Client: Which surface does the binder cover? My target is a putative beta-lactamase-inhibitor-like, PepSY-like domain-containing protein from Bacteroidota.

Target sequence: MKKIIFMLFAVTVISNTGWSQKLTADKIPATVQAAFKAKFPAATKVKWEKENKMEFEADFKFNGRKVSAGFDPNGKWLQTETEILVSALPEAVQASIKNHFANFKITDASSIQSGKKGNCFESEVKKGNESFDVLFTADGKILRQTKDTEDTHDEED

Starting minibinder, 89 residues: PSLSPADKAFLMRRLQNFEREVEENGLGMRARKLFRRALKDYLEKISAVTGDAEIAALIDNQEFHDKVDDMDQEQLLALAESMKQSVSQ

The two are predicted to dock like this:
């Protein structure tokens, strides 16, 4: 226990932001960087990842929120996920959770925008050690639910 | 003070799911989400069994979680390994 407390405390004093951002930025196509700056001009703490699917993802802060945005190699915007307060979930989504996941606690929430559809909302809902990752439309229809303790590598088959 | 067998199994699975996601797809949006969830569950369960006020204060400390979000893959995997060792005892 004491070792993990020191590890967690050390996280608060270790700065790694300058190193990660510099290396990642050098490998991102100019088209993607231009599209990102145009869409999120005031973004801070930007970290880039390259996906095997020819998608570049940025994790950043924008308007005080954690945001992730995906772009293809030509700079086409694919989707944006924004962390939101649980209380900011649409009332229809909150009602849907109460209805389908009785006595579960909502533990996080995100707003998801894509080029195809209006806003979707994703939440983790948890009751003890049972949890689900659930995707909703704005009017509370469940689009997908996945038990978080289920092994995702089975889907590689 | 120690975690229940059910809590140990739960935390171990969440940390292993994070590690598998990193191995298969790298440290992207999905992997960081999995780690944030695992870390919060870890802090909540550890603080509940230990009564440690410093750990409890980290659960909703935005500055702490922002710094965790700034960690690179090597640092997050090392932190995950330390958490797993703490859980398994």
């Amino acid at each position: 226990m004491k070792k993990i407390i020191f590890m967690l405390f050390a996280v608060t004093v270790i700065s790694n932001t300058g190193w990660s951002q510099k290396l990642t930025a050098d490998k991102i196509p100019a088209t993607v960087q231009a599209a990102f700056k145009a869409k999120f001009p005031a973004a801070t703490k930007v970290k880039w990842e390259k996906e095997n699917k020819m998608e570049f993802e940025a994790d950043f802060k924008f308007n005080g929120r954690k945001v992730s945005a995906g772009f293809d190699p030509n700079g086409k915007w694919l989707q944006t996920e924004t962390e939101i307060l649980v209380s900011a979930l649409p009332e229809a989504v909150q009602a849907s959770i109460k209805n389908h996941f009785a006595n579960f606690k909502i533990t996080d929430a995100s707003s998801i925008q894509s080029g195809k559809k209006g806003n979707c909302f994703e939440s983790e809902v948890k009751k003890g050690n049972e949890s689900f990752d659930v995707l909703f439309t704005a009017d509370g229809k469940i689009l997908r639910q996945t038990k978080d303790t289920e092994d995702t590598h089975d889907e590689e088959d | 003070p120690s975690l229940s067998p059910a809590d140990k199994a739960f935390l171990m699975r969440r940390l292993q799911n994070f590690e598998r996601e990193v191995e298969e797809n790298g440290l992207g949006m999905r992997a960081r989400k999995l780690f944030r969830r695992a870390l919060k569950d870890y802090l909540e369960k550890i603080s509940a069994v230990t009564g440690d006020a410093e750990i409890a204060a980290l659960i909703d400390n935005q500055e702490f979680h922002d710094k965790v979000d700034d960690m690179d893959q090597e640092q997050l995997l090392a932190l995950a390994e330390s958490m797993k060792q703490s859980v398994s005892q």

Consultant: It covers a strand face rich in charged residues, some neighbouring loops and the target's hydrophobic N-terminal helix. All structures and effects on binding here are computed predictions, not measurements.

Client: What does R37I/Q89A do to the starting design?

Consultant: Binder Arg37 forms salt bridges with target Asp108, Glu124 and Asp133, while Gln89 has no steady contact. The variant is a far poorer predicted binder, so the starting design remains the parent. No reliable pose emerges. Leaving that acidic cluster without its positive partner is the likely cause, though the substitutions are not tested separately.

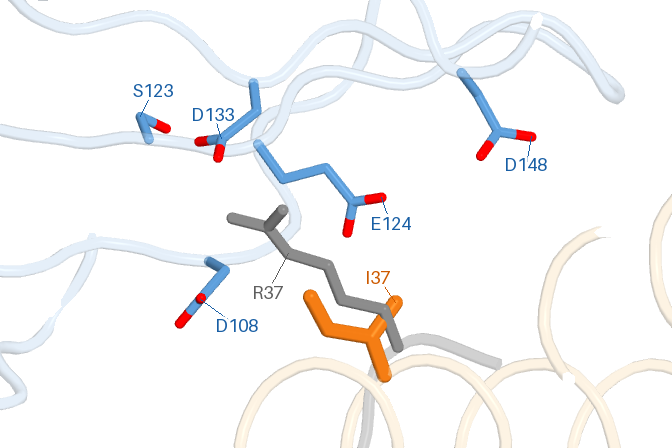
R37I near target Asp108, Glu124 and Asp133, with the old side chain gray, the new one orange and target residues blue. The close-ups each come from a single predicted structure, whose polar contacts are dashed; the discussion ignores those that don't recur across predictions.

Client: And M29W?

Consultant: Binder Met29, in helix 2, packs against target Ser68 and Glu81, and its backbone hydrogen-bonds to Glu57. The variant outperforms in silico and becomes the parent. Trp29 lies across target Asp59, Lys66, Val67, Ser68 and Glu81, and hydrogen-bonds to Glu81. Its broad ring probably covers the strands more fully, outweighing a lost salt bridge from binder Arg32 to target Asp59.

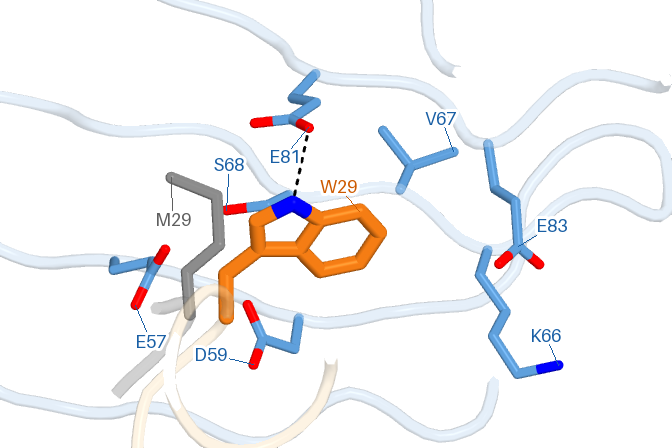
M29W among target Asp59, Lys66, Val67, Ser68 and Glu81.

Client: How does D7N/Y42F compare?

Consultant: Binder Asp7 hydrogen-bonds to target Asn129, and Tyr42 rests on target Ile4. The pair is predicted to be neutral and is not kept. Asn7 preserves the hydrogen bond, which apparently needs no charge, while Phe42 has no steady contact.

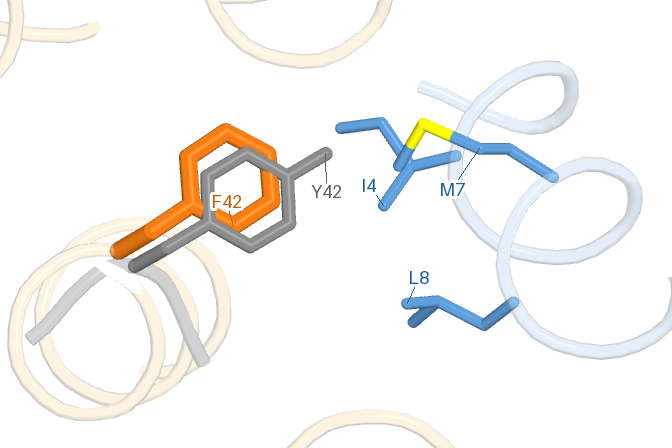
Y42F near target Ile4, Met7 and Leu8.

Client: What about D69E?

Consultant: Binder Asp69, in helix 4, has a salt bridge to target Lys66 and a backbone hydrogen bond to Lys47. The prediction is essentially unchanged, and the parent stays. Glu69 keeps the backbone bond but only packs against Lys66, suggesting that this salt bridge is dispensable.

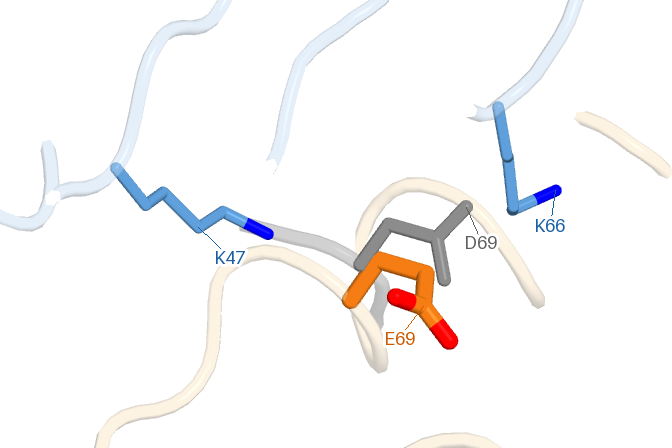
D69E beside target Lys47 and Lys66.

Client: What happens with E24R/Q73K?

Consultant: Neither binder Glu24, in helix 1, nor Gln73, in helix 5, touches the target steadily. This variant comes out ahead in the prediction and is the new parent, retaining Trp29. Arg24 forms salt bridges with Asp151 and Asp154 in the target's tail, and Lys73 with target Glu51. Binder Asn17, Asn25 and Leu27 also gain contacts with target Asp148, Glu51 and Glu49, respectively. Better charge matching probably helps, but this variant cannot divide the credit.

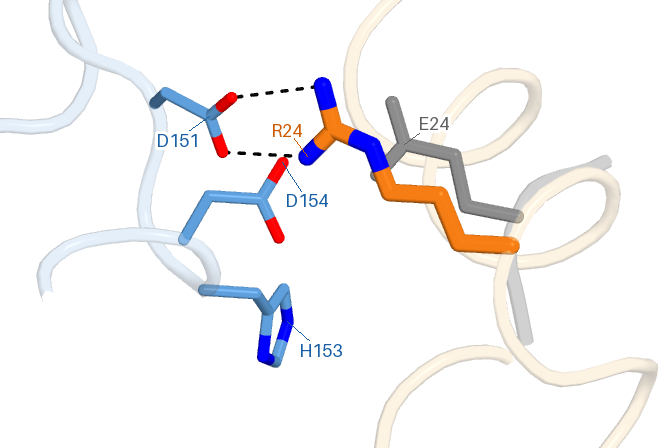
E24R near target Asp151, His153 and Asp154.

Client: How does D7S/E74Q fare?

Consultant: Binder Asp7 hydrogen-bonds to target Asn129, and Glu74 grazes target Gln21. The variant is level with the parent in silico and is set aside. Ser7 only brushes Asn129, Gln74 has no steady partner, and some packing on the target's N-terminal helix disappears. These contacts seem to matter little.

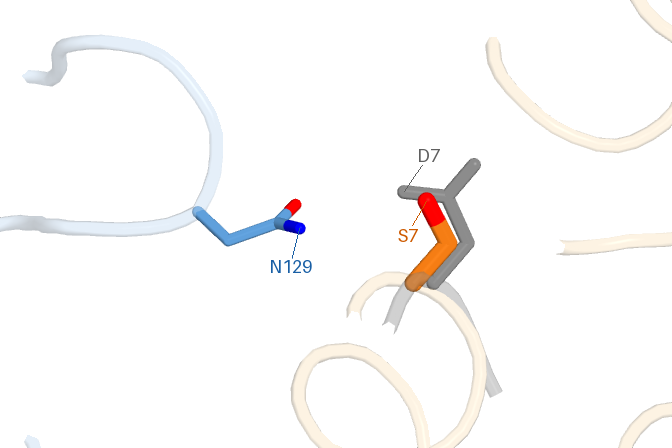
D7S beside target Asn129.

Client: And E54L?

Consultant: Binder Glu54, in helix 3, lightly touches target Ile5. The substitution is expected to hurt, so it is dropped. Leu54 does pack on Ile5, but the recently gained contacts of binder Asn17, Asn25 and Leu27 vanish. Those losses may outweigh the hydrophobic gain, although the local contacts do not explain why they occur.

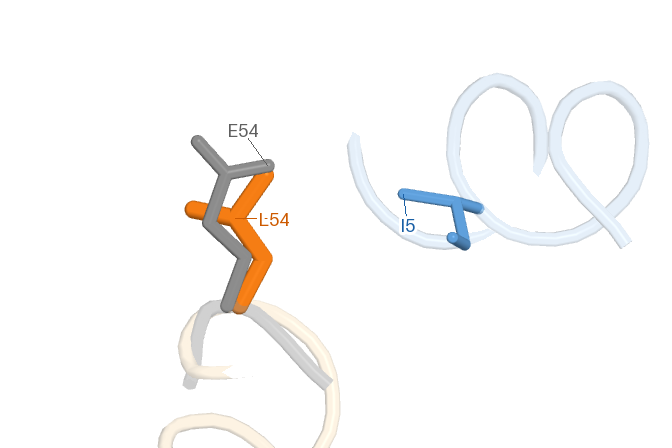
E54L beside target Ile5.

Client: What about E54D/D72N?

Consultant: Binder Glu54 again starts at the fringe of target Ile5, and Asp72, in a loop, hydrogen-bonds to the backbone of target Gln21. Predicted binding is about the same, and the parent stands. Asp54 makes no steady contact, and Asn72 just reaches target Trp19. Neither original contact looks essential.

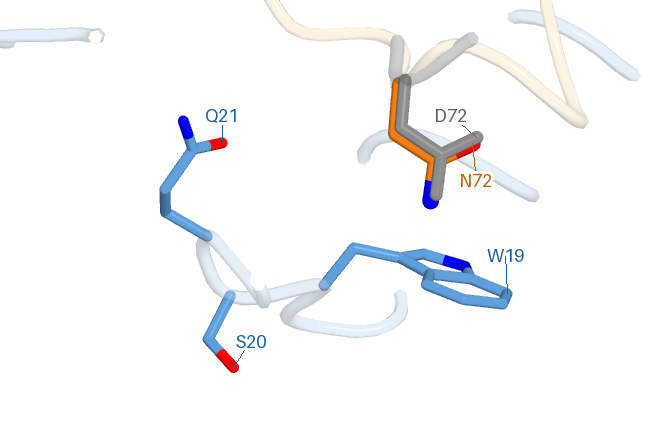
D72N near target Trp19, Ser20 and Gln21.

Client: What does L27R/D41E do?

Consultant: Binder Leu27, in the loop before helix 2, packs on target Glu49, and Asp41 pairs with target Lys126. The variant underperforms in silico and is discarded. Glu41 keeps its salt bridge, but Arg27 merely skims target Glu51 and Glu57, while binder Asn25 and Lys73 lose their bonds to Glu51. A disturbed loop is plausible, though neither substitution is isolated.

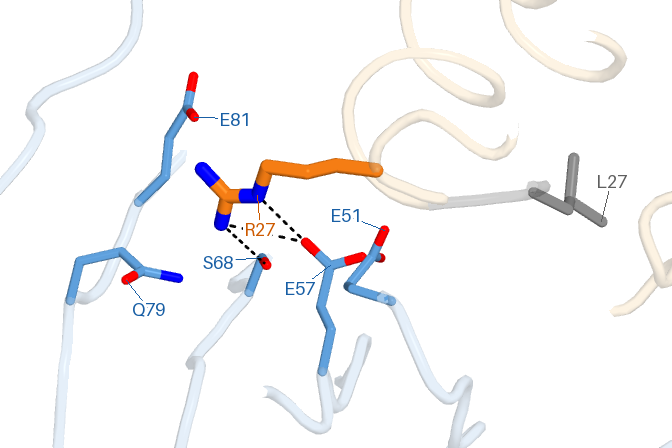
L27R near target Glu51 and Glu57, with the old binder laid onto the new pose.

Client: How about W29R?

Consultant: Binder Trp29 spans target Asp59, Lys66, Val67, Ser68 and Glu81. The variant falls far behind in the prediction, so tryptophan stays. Arg29 forms salt bridges with target Glu57 and Glu81, but gives up the packing on Asp59, Lys66 and Val67. The bonds from binder Arg13 to target Asp148 and from Asn25 to Glu51 also go. Despite the surrounding acids, this site seems to favor broad coverage over positive charge.

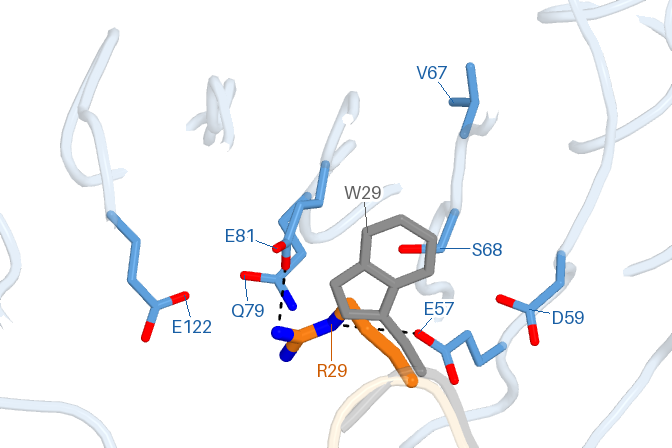
W29R among target Glu57, Asp59, Val67, Ser68 and Glu81.

Client: And I46L/L79F?

Consultant: Binder Ile46 and Leu79 lie against Met1 and Val11, respectively, at the target's N-terminal end. The pair makes no real difference in silico and is not adopted. Leu46 loses its contact, Phe79 still packs on Val11, and binder Phe64 leaves target Leu8 and Thr12. The exact hydrophobic fit here appears forgiving.

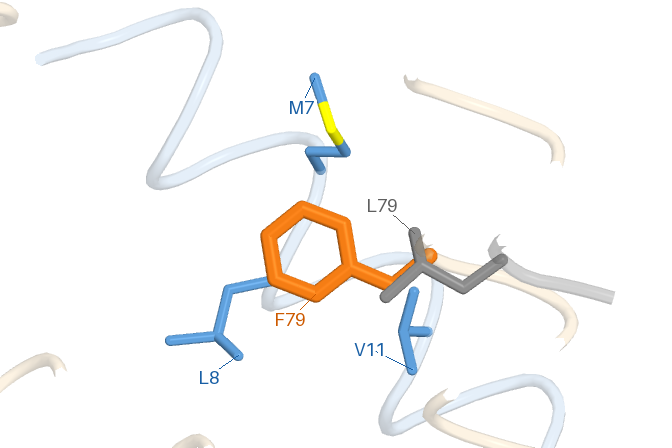
L79F near target Met7, Leu8 and Val11.

Client: What comes of L27M/I55V?

Consultant: Binder Leu27 rests on target Glu49, and Ile55 on target Ile5. The prediction shows a tie, leaving the parent in place. Met27 and Val55 keep the same partners, so similar nonpolar side chains can probably do either job.

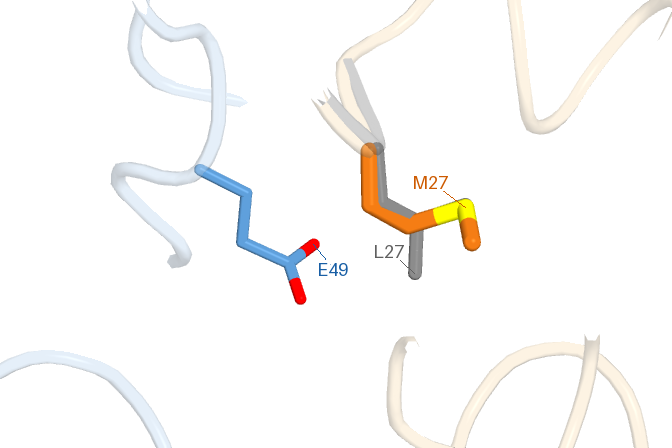
L27M beside target Glu49.

Client: How does R36K compare?

Consultant: Binder Arg36, in helix 2, sits near the like charge of target Lys66. The substitution is predicted to be neutral and is not carried forward. Lys36 forms a salt bridge with target Glu83 but remains close to Lys66, so any repulsion presumably persists.

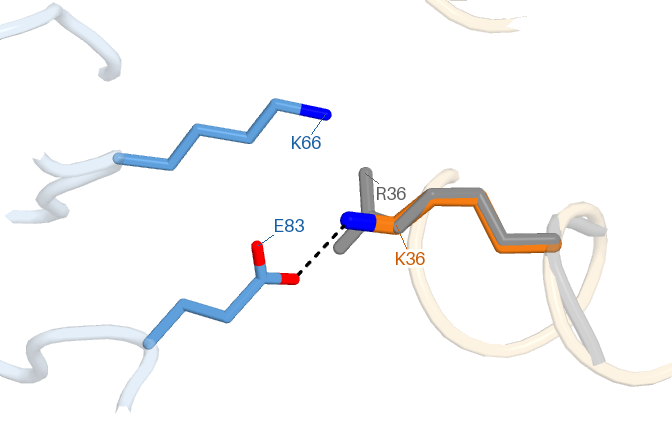
R36K near target Lys66 and Glu83.

Client: And R24K?

Consultant: Binder Arg24 pairs with target Asp151 and Asp154. The variant is a poorer predicted binder, and arginine is retained. Lys24 finds no steady partner, and binder Asn17, Asn25 and Leu27 lose their contacts too. Arginine's longer reach and forked hydrogen-bonding group probably hold the tail in a way that charge alone cannot. This supports a role for Arg24 in the earlier predicted gain.

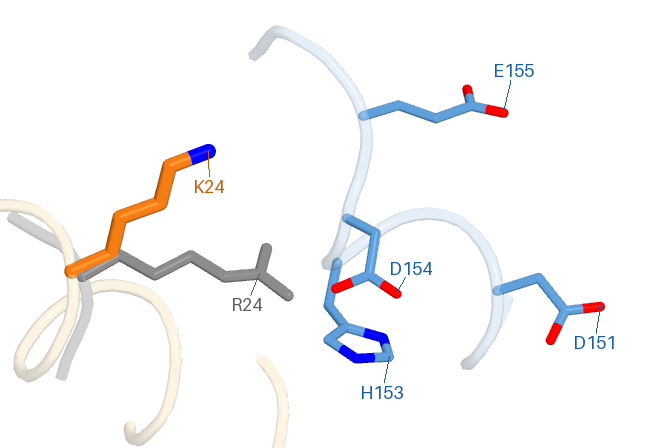
R24K near target Asp151, His153 and Asp154.

Client: What does L43V do?

Consultant: Binder Leu43, in helix 2, is only marginally in touch with target Leu8. The variant neither leads nor trails in the prediction, so the parent is unchanged. The shorter Val43 makes no steady contact, probably giving up very little.

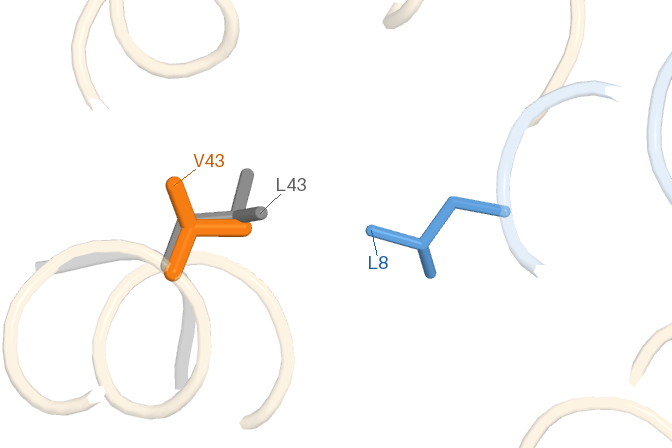
L43V near target Leu8.

Client: Which design is best overall?

Consultant: The one carrying E24R/M29W/Q73K. It is a far better predicted binder than the starting design, with a confidently modelled interface.

Final sequence: PSLSPADKAFLMRRLQNFEREVERNGLGWRARKLFRRALKDYLEKISAVTGDAEIAALIDNQEFHDKVDDMDKEQLLALAESMKQSVSQ

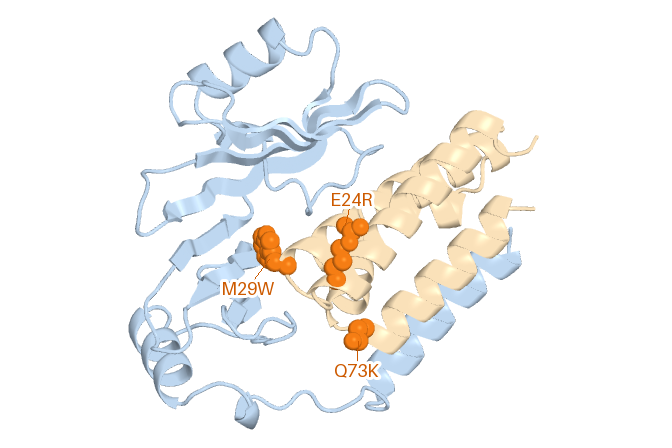
The final complex, with the target pale blue, the binder pale orange and the side chains changed by E24R/M29W/Q73K as orange spheres.

Client: So what does this target want from a binder?

Consultant: The predictions favor a broad aromatic side chain, tryptophan, at binder position 29, lying across the target's strands around Val67 and Ser68. They favor arginine at 24 for the acidic tail, and probably arginine at 37 for target Asp108, Glu124 and Asp133. Binder Lys73 complements target Glu51, though its own contribution is unknown. Nonpolar side chains at 27 and along the target's N-terminal helix tolerate conservative swaps.

The predictions argue against arginine at 29, lysine at 24 and leucine at 54, and less certainly against isoleucine at 37 and arginine at 27. They also favor preserving the backbone hydrogen bond from binder Asn25 to target Glu51, which every underperforming variant of the final design loses. An extra salt bridge or hydrophobic contact is not expected to help if it costs contacts like these.